Target, an SGNH hydrolase-type esterase domain-containing protein from bacteria: MLVASAALAAYPDRGLRFYNRGISGNKVPDLQARWADDVLALKPDVLSILIGVNDFWHTLSHGYTGTVQDYETQFTALLDETTRALPNARLVILEPFVLRCGAVDDRWFPEFDQRRAAAARVAQHARATFIGLQKTFDDLSRRATPAYWAADGVHPTPAGHAVIAEHWRRAAHL

Starting minibinder, 76 residues: MEMYGEKDGNEVTIYIRYDDGSRTKAVFDLASSADVSSVDFEAVPIDDPNLFALVVKFYDSDGEYIAFFAVFLPKR

Folding the sequences together gives this model.
Amino acid sequence: MLVASAALAAYPDRGLRFYNRGISGNKVPDLQARWADDVLALKPDVLSILIGVNDFWHTLSHGYTGTVQDYETQFTALLDETTRALPNARLVILEPFVLRCGAVDDRWFPEFDQRRAAAARVAQHARATFIGLQKTFDDLSRRATPAYWAADGVHPTPAGHAVIAEHWRRAAHL
Amino acid sequence: MEMYGEKDGNEVTIYIRYDDGSRTKAVFDLASSADVSSVDFEAVPIDDPNLFALVVKFYDSDGEYIAFFAVFLPKR
Repeated sequence: MLVASAALAAYPDRGLRFYNRGISGNKVPDLQARWADDVLALKPDVLSILIGVNDFWHTLSHGYTGTVQDYETQFTALLDETTRALPNARLVILEPFVLRCGAVDDRWFPEFDQRRAAAARVAQHARATFIGLQKTFDDLSRRATPAYWAADGVHPTPAGHAVIAEHWRRAAHL
Repeated sequence: MEMYGEKDGNEVTIYIRYDDGSRTKAVFDLASSADVSSVDFEAVPIDDPNLFALVVKFYDSDGEYIAFFAVFLPKR
């Protein structure tokens, strides 16, 4: 799952710098392994994170053994480190979400719902802005097919990304 | 408003010239593992009348969609 990037202007006379440090297939431990160099060293003013789909999906596809509790503990630790290193950065956590098509079926539930709830608790603990996405995409999927928003149920289409970006803008008060 | 882009490896710069003559630029930098071959970008209206969204889509050499930015910039 790509981490949604956020960046913002520290250089209005030189323009704005935006970084995307998402890597397909990353789980929270993968973020932790590269966090200092790939993210903290950039000293972002705004940092957005969407993570957790692969933390569950890889338990089905790759024999990953991380539990809901492991996800919550690891993500909490990642954000605690971030807050210590970047006390003035604005943190935005986007709810991991899936749609029932492609790779996503009944085997994902209810555990994936528990991971969504864990992400919300992690954001609350860090006092981060939390952007709920699952209900939004559930509602949109009644108007167009799930695949229109996320082709394999996991990876957003350009239409899905546009929805995420608009919700980010509203919630982040930019 | 006029926009054009330049690519230097994984760094893409979008130059913006507003109708009032003012200028800005947005620099997009992807992870070193990204293989950026082409970029598609546009200004999209949004609900806030003082802003627009700059939407930037990145594709690899096979034409596969690899990254998306939406950033919110002041009009004019």

The site includes the target's strand from Arg14 to Asn20, the loop after it, and a helical face from Pro158 to Arg169. The binder's third strand pairs with the target strand, while its sixth reaches the helix. All structures, and all calls on whether binding rises, falls or holds, are computed rather than measured.

## Mutant 1: D29L

D29L probably leaves the binder holding the target less tightly, and is dropped. The binder's Asp29, in the third strand, forms salt bridges with the target's Arg17 and Arg21. Leucine cannot pair with either charge, which may explain why the mutant has no reliable modelled pose.

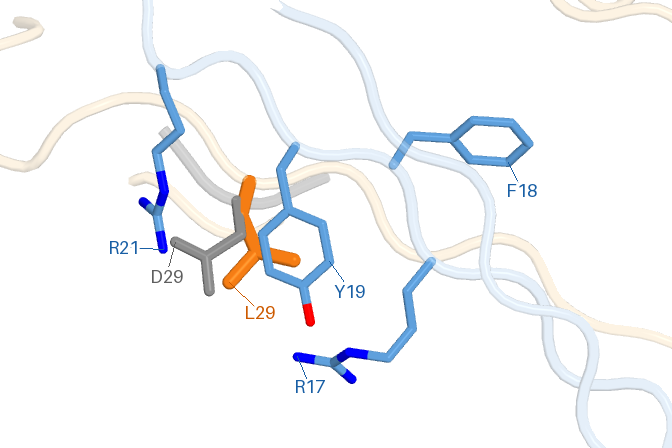
D29L beside the target's Arg17, Phe18, Tyr19 and Arg21, with the old side chain gray, the new one orange and target residues blue. Throughout, dashed lines are the polar contacts of just the one model drawn; only those that persist from model to model count as bonds in the text.

## Mutant 2: V27I, F28Y, L30F

Predicted binding after V27I, F28Y and L30F is worse than that of the starting design, which stays. The original third-strand side chains rest on the target's Arg17, Phe18 and Asn20, respectively. Each replacement is larger and could crowd the paired strands, but the mutant's placement is too uncertain to single one out.

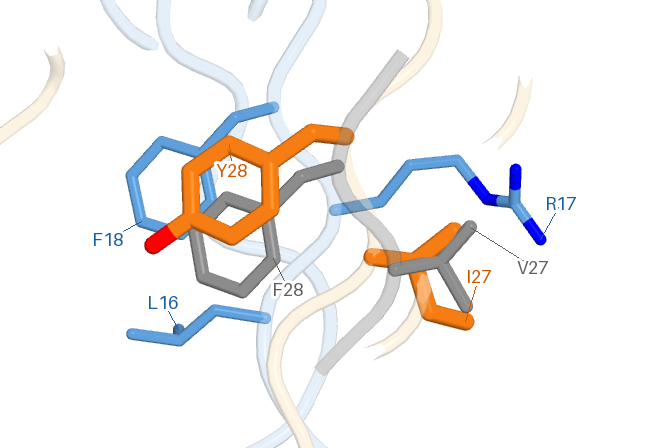
V27I and F28Y with the target's Leu16, Arg17 and Phe18.

## Mutant 3: V27M, F72Y

Introduce V27M and F72Y and the prediction is no real shift in binding, so neither is kept. The binder's Met27 preserves valine's backbone hydrogen bonds and packing. In the sixth strand, Tyr72 still lies against the target's Arg169 but leaves Ala165, while the binder's Asp47 gains a salt bridge to that arginine. These changes may offset each other.

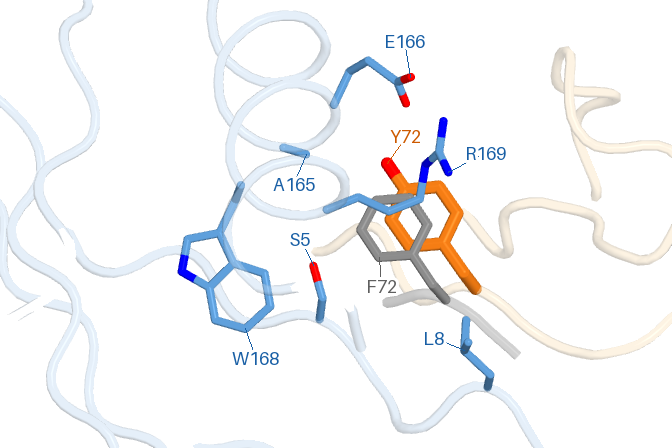
F72Y near the target's Ala165, Glu166, Trp168 and Arg169.

## Mutant 4: A31W

A31W is expected to loosen the binder's hold, and is discarded. The binder's Ala31, just past the third strand, makes a backbone hydrogen bond with the target's Asn20 and touches Arg21. Tryptophan may be too bulky here, though no dependable pose emerges to show it.

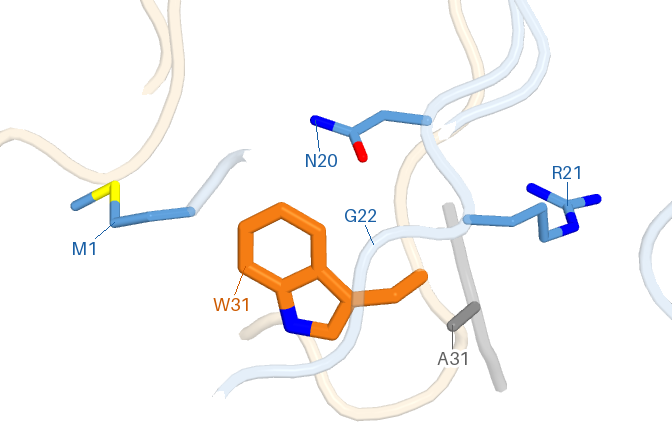
A31W with the target's Met1, Asn20, Arg21 and Gly22.

## Mutant 5: V27I, A67S, F72V

With V27I, A67S and F72V, computed binding is far better than that of the starting design, making this the best design so far. The binder's Ile27 keeps valine's contacts. In the sixth strand, where alanine only grazes the target's Asn20, the binder's Ser67 hydrogen-bonds to it and packs against Gly22. The smaller Val72 adds the target's Glu166 to its contacts with Ala165 and Arg169.

The binder also shifts, bringing its Glu42 and Val44 onto the target's Pro158 and taking its Tyr65 off the target's His161. A better overall fit is plausible, but no single mutation can be credited.

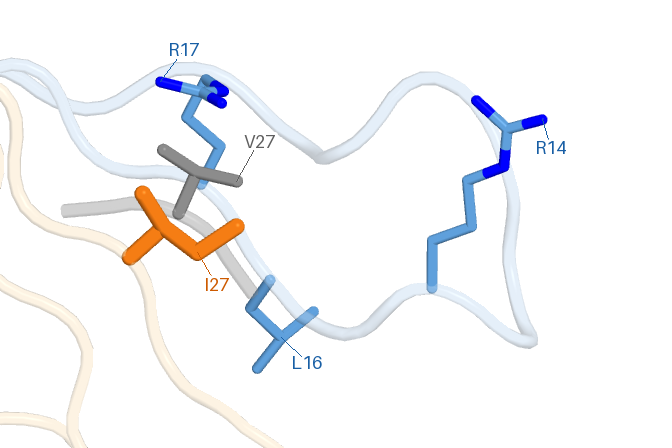
V27I beside the target's Arg14, Leu16 and Arg17.

## Mutant 6: R23E, K57M

Make R23E and K57M and the model gives an improvement in binding, so both carry forward. Binder position 23, in the third strand, has no lasting target contact with either side chain. In the fifth strand, the binder's Lys57 only brushes the target's Pro156, Pro158 and His161, whereas Met57 settles against His161. An uncharged chain may suit these rings better, although the paired mutations also make the binder more negative.

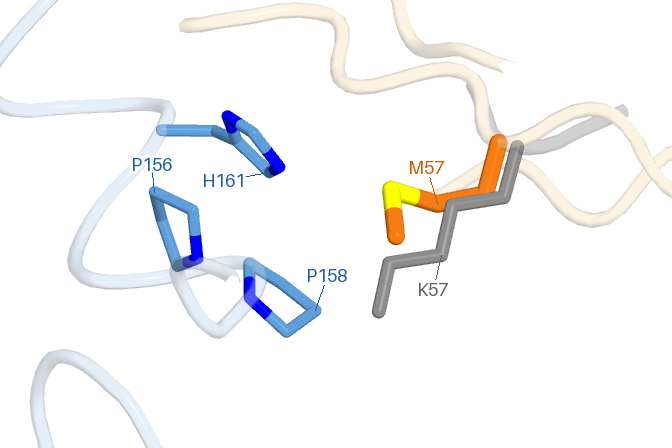
K57M with the target's Pro156, Pro158 and His161.

## Mutant 7: I27V, V55I, Y65N

I27V, V55I and Y65N are predicted to leave the binder much less tightly bound, and none is kept. The binder's Val27 retains isoleucine's contacts, and its fifth-strand Ile55 adds the target's Ala162 to Pro158 and His161. However, replacing the binder's loop residue Tyr65 with asparagine removes packing against the target's Ser24 and His155, and the neighbouring Ile66 loses its backbone bond to that serine. The aromatic ring may help secure this end of the interface.

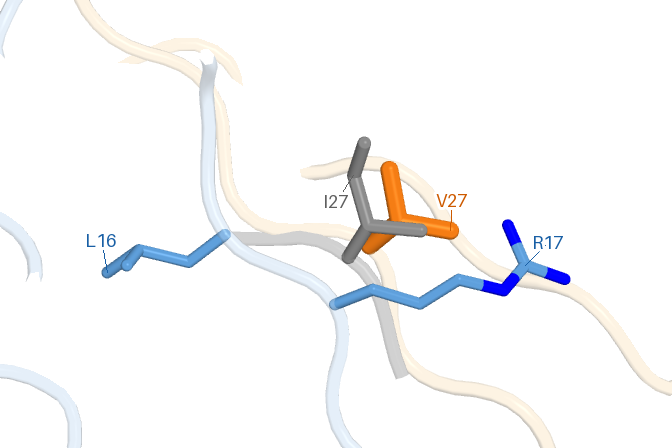
I27V beside the target's Leu16 and Arg17.

## Mutant 8: I66V

Modelled binding after I66V is better than that of the best design so far, and the mutation stays. Either side chain at this sixth-strand position supports the same backbone hydrogen bond to the target's Ser24, so the contacts do not explain the gain.

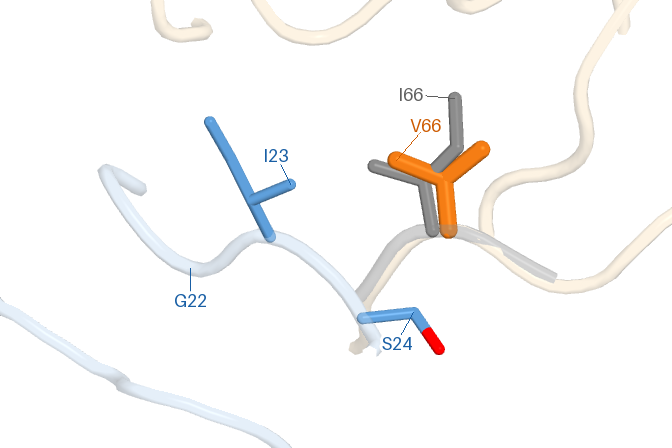
I66V with the target's Gly22, Ile23 and Ser24.

## Mutant 9: D47A

Introduce D47A and predicted binding hardly moves, so aspartate remains. The binder's loop residue Asp47 has no persistent target contact at this stage, and alanine only skims the target's Glu166. The binder's Leu51 comes off the target's Arg169 at no apparent cost.

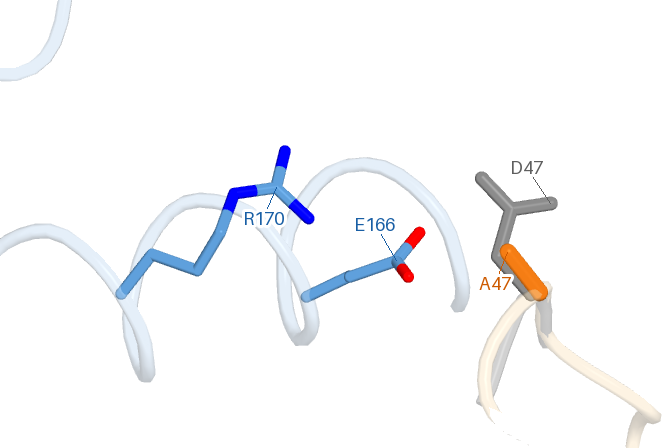
D47A near the target's Glu166 and Arg170.

## Mutant 10: E11R, F68M

E11R and F68M are expected to make the binder much weaker, and both are dropped. The binder's second-strand Glu11 forms a salt bridge with the target's Arg17; arginine puts like charges together instead. The binder's Asp29 also loses its bridge to the target's Arg21. In the sixth strand, Met68 trades phenylalanine's contacts with the target's Leu2 and Asn20 for Thr157 and Pro158, keeping His161, while the binder's Val55 and Met57 leave that histidine. Repulsion is a likely contributor, but the repacking may matter too.

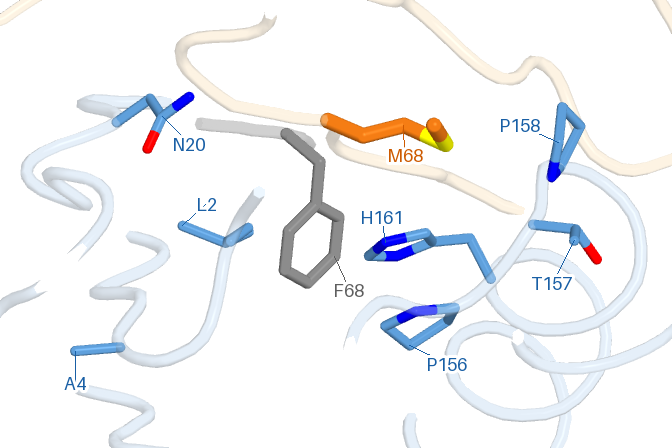
F68M among the target's Leu2, Asn20, Thr157, Pro158 and His161.

## Mutant 11: I27A, D47N

After I27A and D47N, computed binding is worse than that of the best design so far, which stands. The binder's Ile27 packs on the target's Arg17 and makes backbone bonds to Leu16 and Phe18; alanine keeps just a faint contact with Phe18. The binder's Asn47 behaves much like the tolerated Ala47, pointing to position 27 as the likelier cause. Alanine is small and favors strands less than isoleucine does.

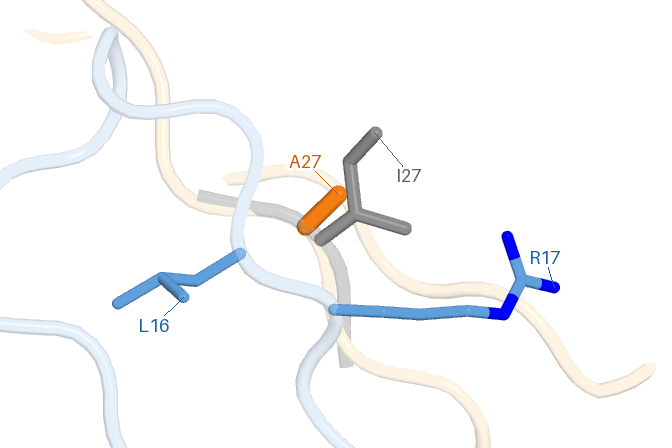
I27A beside the target's Leu16 and Arg17.

## Mutant 12: T24E, S33E, F68T

Combine T24E, S33E and F68T and the predicted result is improved binding, so all three carry forward. In the binder's third strand, Glu24 packs against the target's Leu16, where threonine only brushes Gly15. The binder's loop residue Glu33 rests on the target's Ile23 more fully than serine does, despite the nearby negative charge of Asp38. The binder's Thr68 gives up the target's Leu2 and Asn20 but hydrogen-bonds to His161, while its Met57 moves to the target's Pro158. A small hydroxyl-bearing residue may suit the histidine, though its contribution is not isolated.

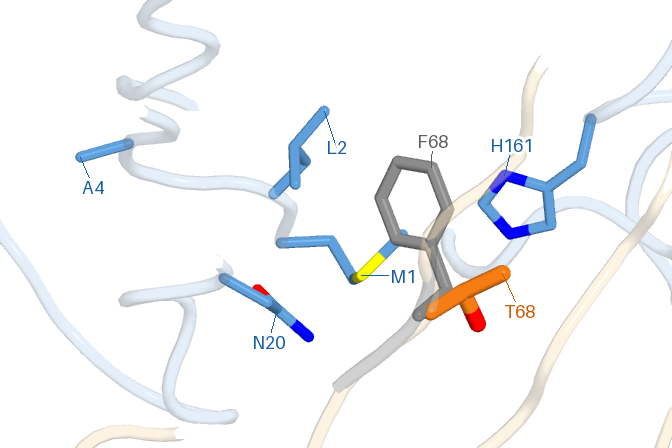
F68T with the target's Leu2, Ala4, Asn20 and His161.

## Mutant 13: E11P, A31I, D47E

E11P, A31I and D47E leave the binder far less tightly bound in the model, and are discarded. Proline removes the binder's Glu11 salt bridge to the target's Arg17 and may distort the second strand. The binder's Ile31 keeps alanine's contacts and also reaches the target's Ile23, Arg34 and Asp38, but its neighbours Leu30 and Glu33 lose their packing, which suggests crowding. The binder's Glu47, like aspartate, only grazes the target's Glu166.

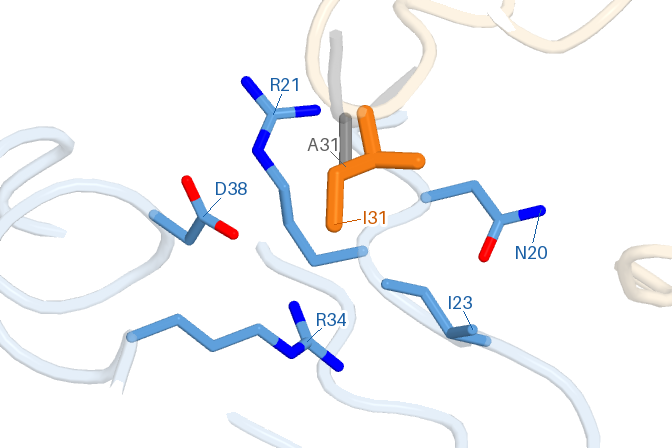
A31I among the target's Asn20, Arg21, Ile23, Arg34 and Asp38.

## Mutant 14: M57Q, F69V

Predicted binding with M57Q and F69V is on par with that of the best design so far, and neither is adopted. The binder's Gln57 meets the target's Pro158 more lightly than methionine does. In the sixth strand, Val69 keeps the target's Asn20 but loses phenylalanine's contacts with Ser5 and Phe18. The lost packing appears dispensable here.

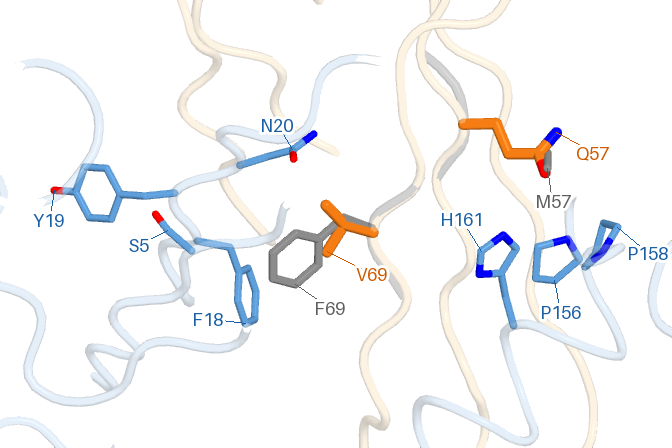
F69V and M57Q with the target's Ser5, Phe18, Asn20, Pro156 and Pro158.

## Mutant 15: I27V, Y65N, S67P

Introduce I27V, Y65N and S67P and the model shows a decline in binding, so none is kept. The binder's Val27 again preserves its contacts. Its Asn65 hydrogen-bonds to the target's Ser24 but lacks tyrosine's packing there and on His155. Its Pro67 replaces serine's bond to the target's Asn20 with one involving backbone, and adds packing on Ile23 and Ser24. Meanwhile, the binder's Val66 and Thr68 lose their bonds to the target's Ser24 and His161, suggesting a disturbed sixth strand.

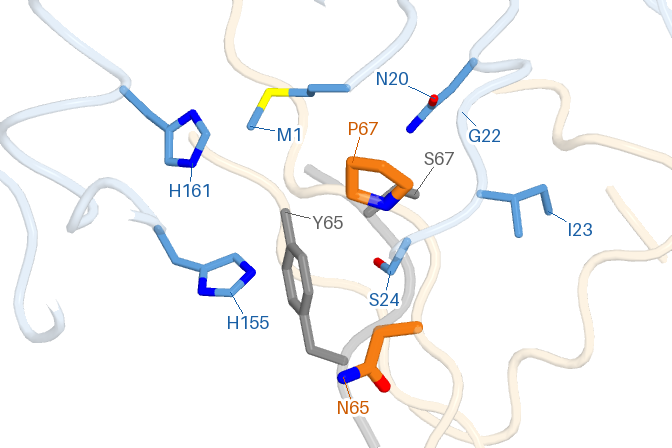
S67P and Y65N near the target's Asn20, Gly22, Ile23, Ser24 and His155.

## The final design

The best design overall is mutant 12, with a confidently modelled interface and far better predicted binding than the start. It carries R23E, T24E, V27I, S33E, K57M, I66V, A67S, F68T and F72V.

Final sequence: MEMYGEKDGNEVTIYIRYDDGSEEKAIFDLASEADVSSVDFEAVPIDDPNLFALVVMFYDSDGEYVSTFAVVLPKR

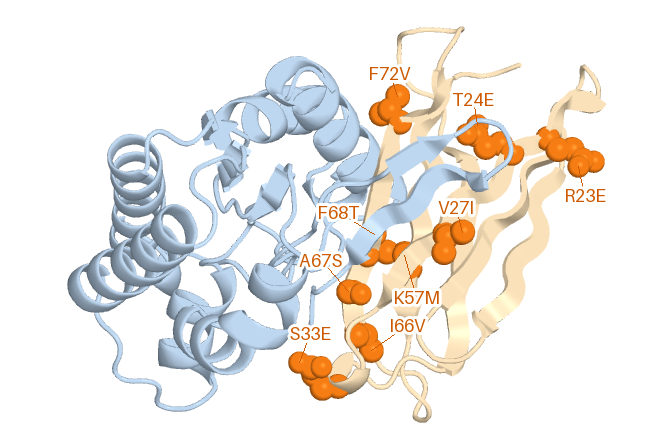
The final complex, with the target pale blue, the binder pale orange and side chains that differ from the start as orange spheres.

The predictions favor a binder strand paired with the target's Leu16, Phe18 and Asn20, with acidic residues at binder positions 11 and 29 meeting the target's Arg17 and Arg21. Binder position 27 suits a medium hydrophobic side chain, and position 31 a small one. Along the target's following loop and helix, the favored binder combination is Tyr65, Val66, hydroxyl-bearing Ser67 and Thr68 for the target's Asn20 and His161, and a compact Val72. Binder positions 47, 57 and 69 appear more forgiving.

The models argue against removing either acid, adding bulk at 31, or using alanine at 27 or asparagine at 65, although most of these were tested only alongside other mutations.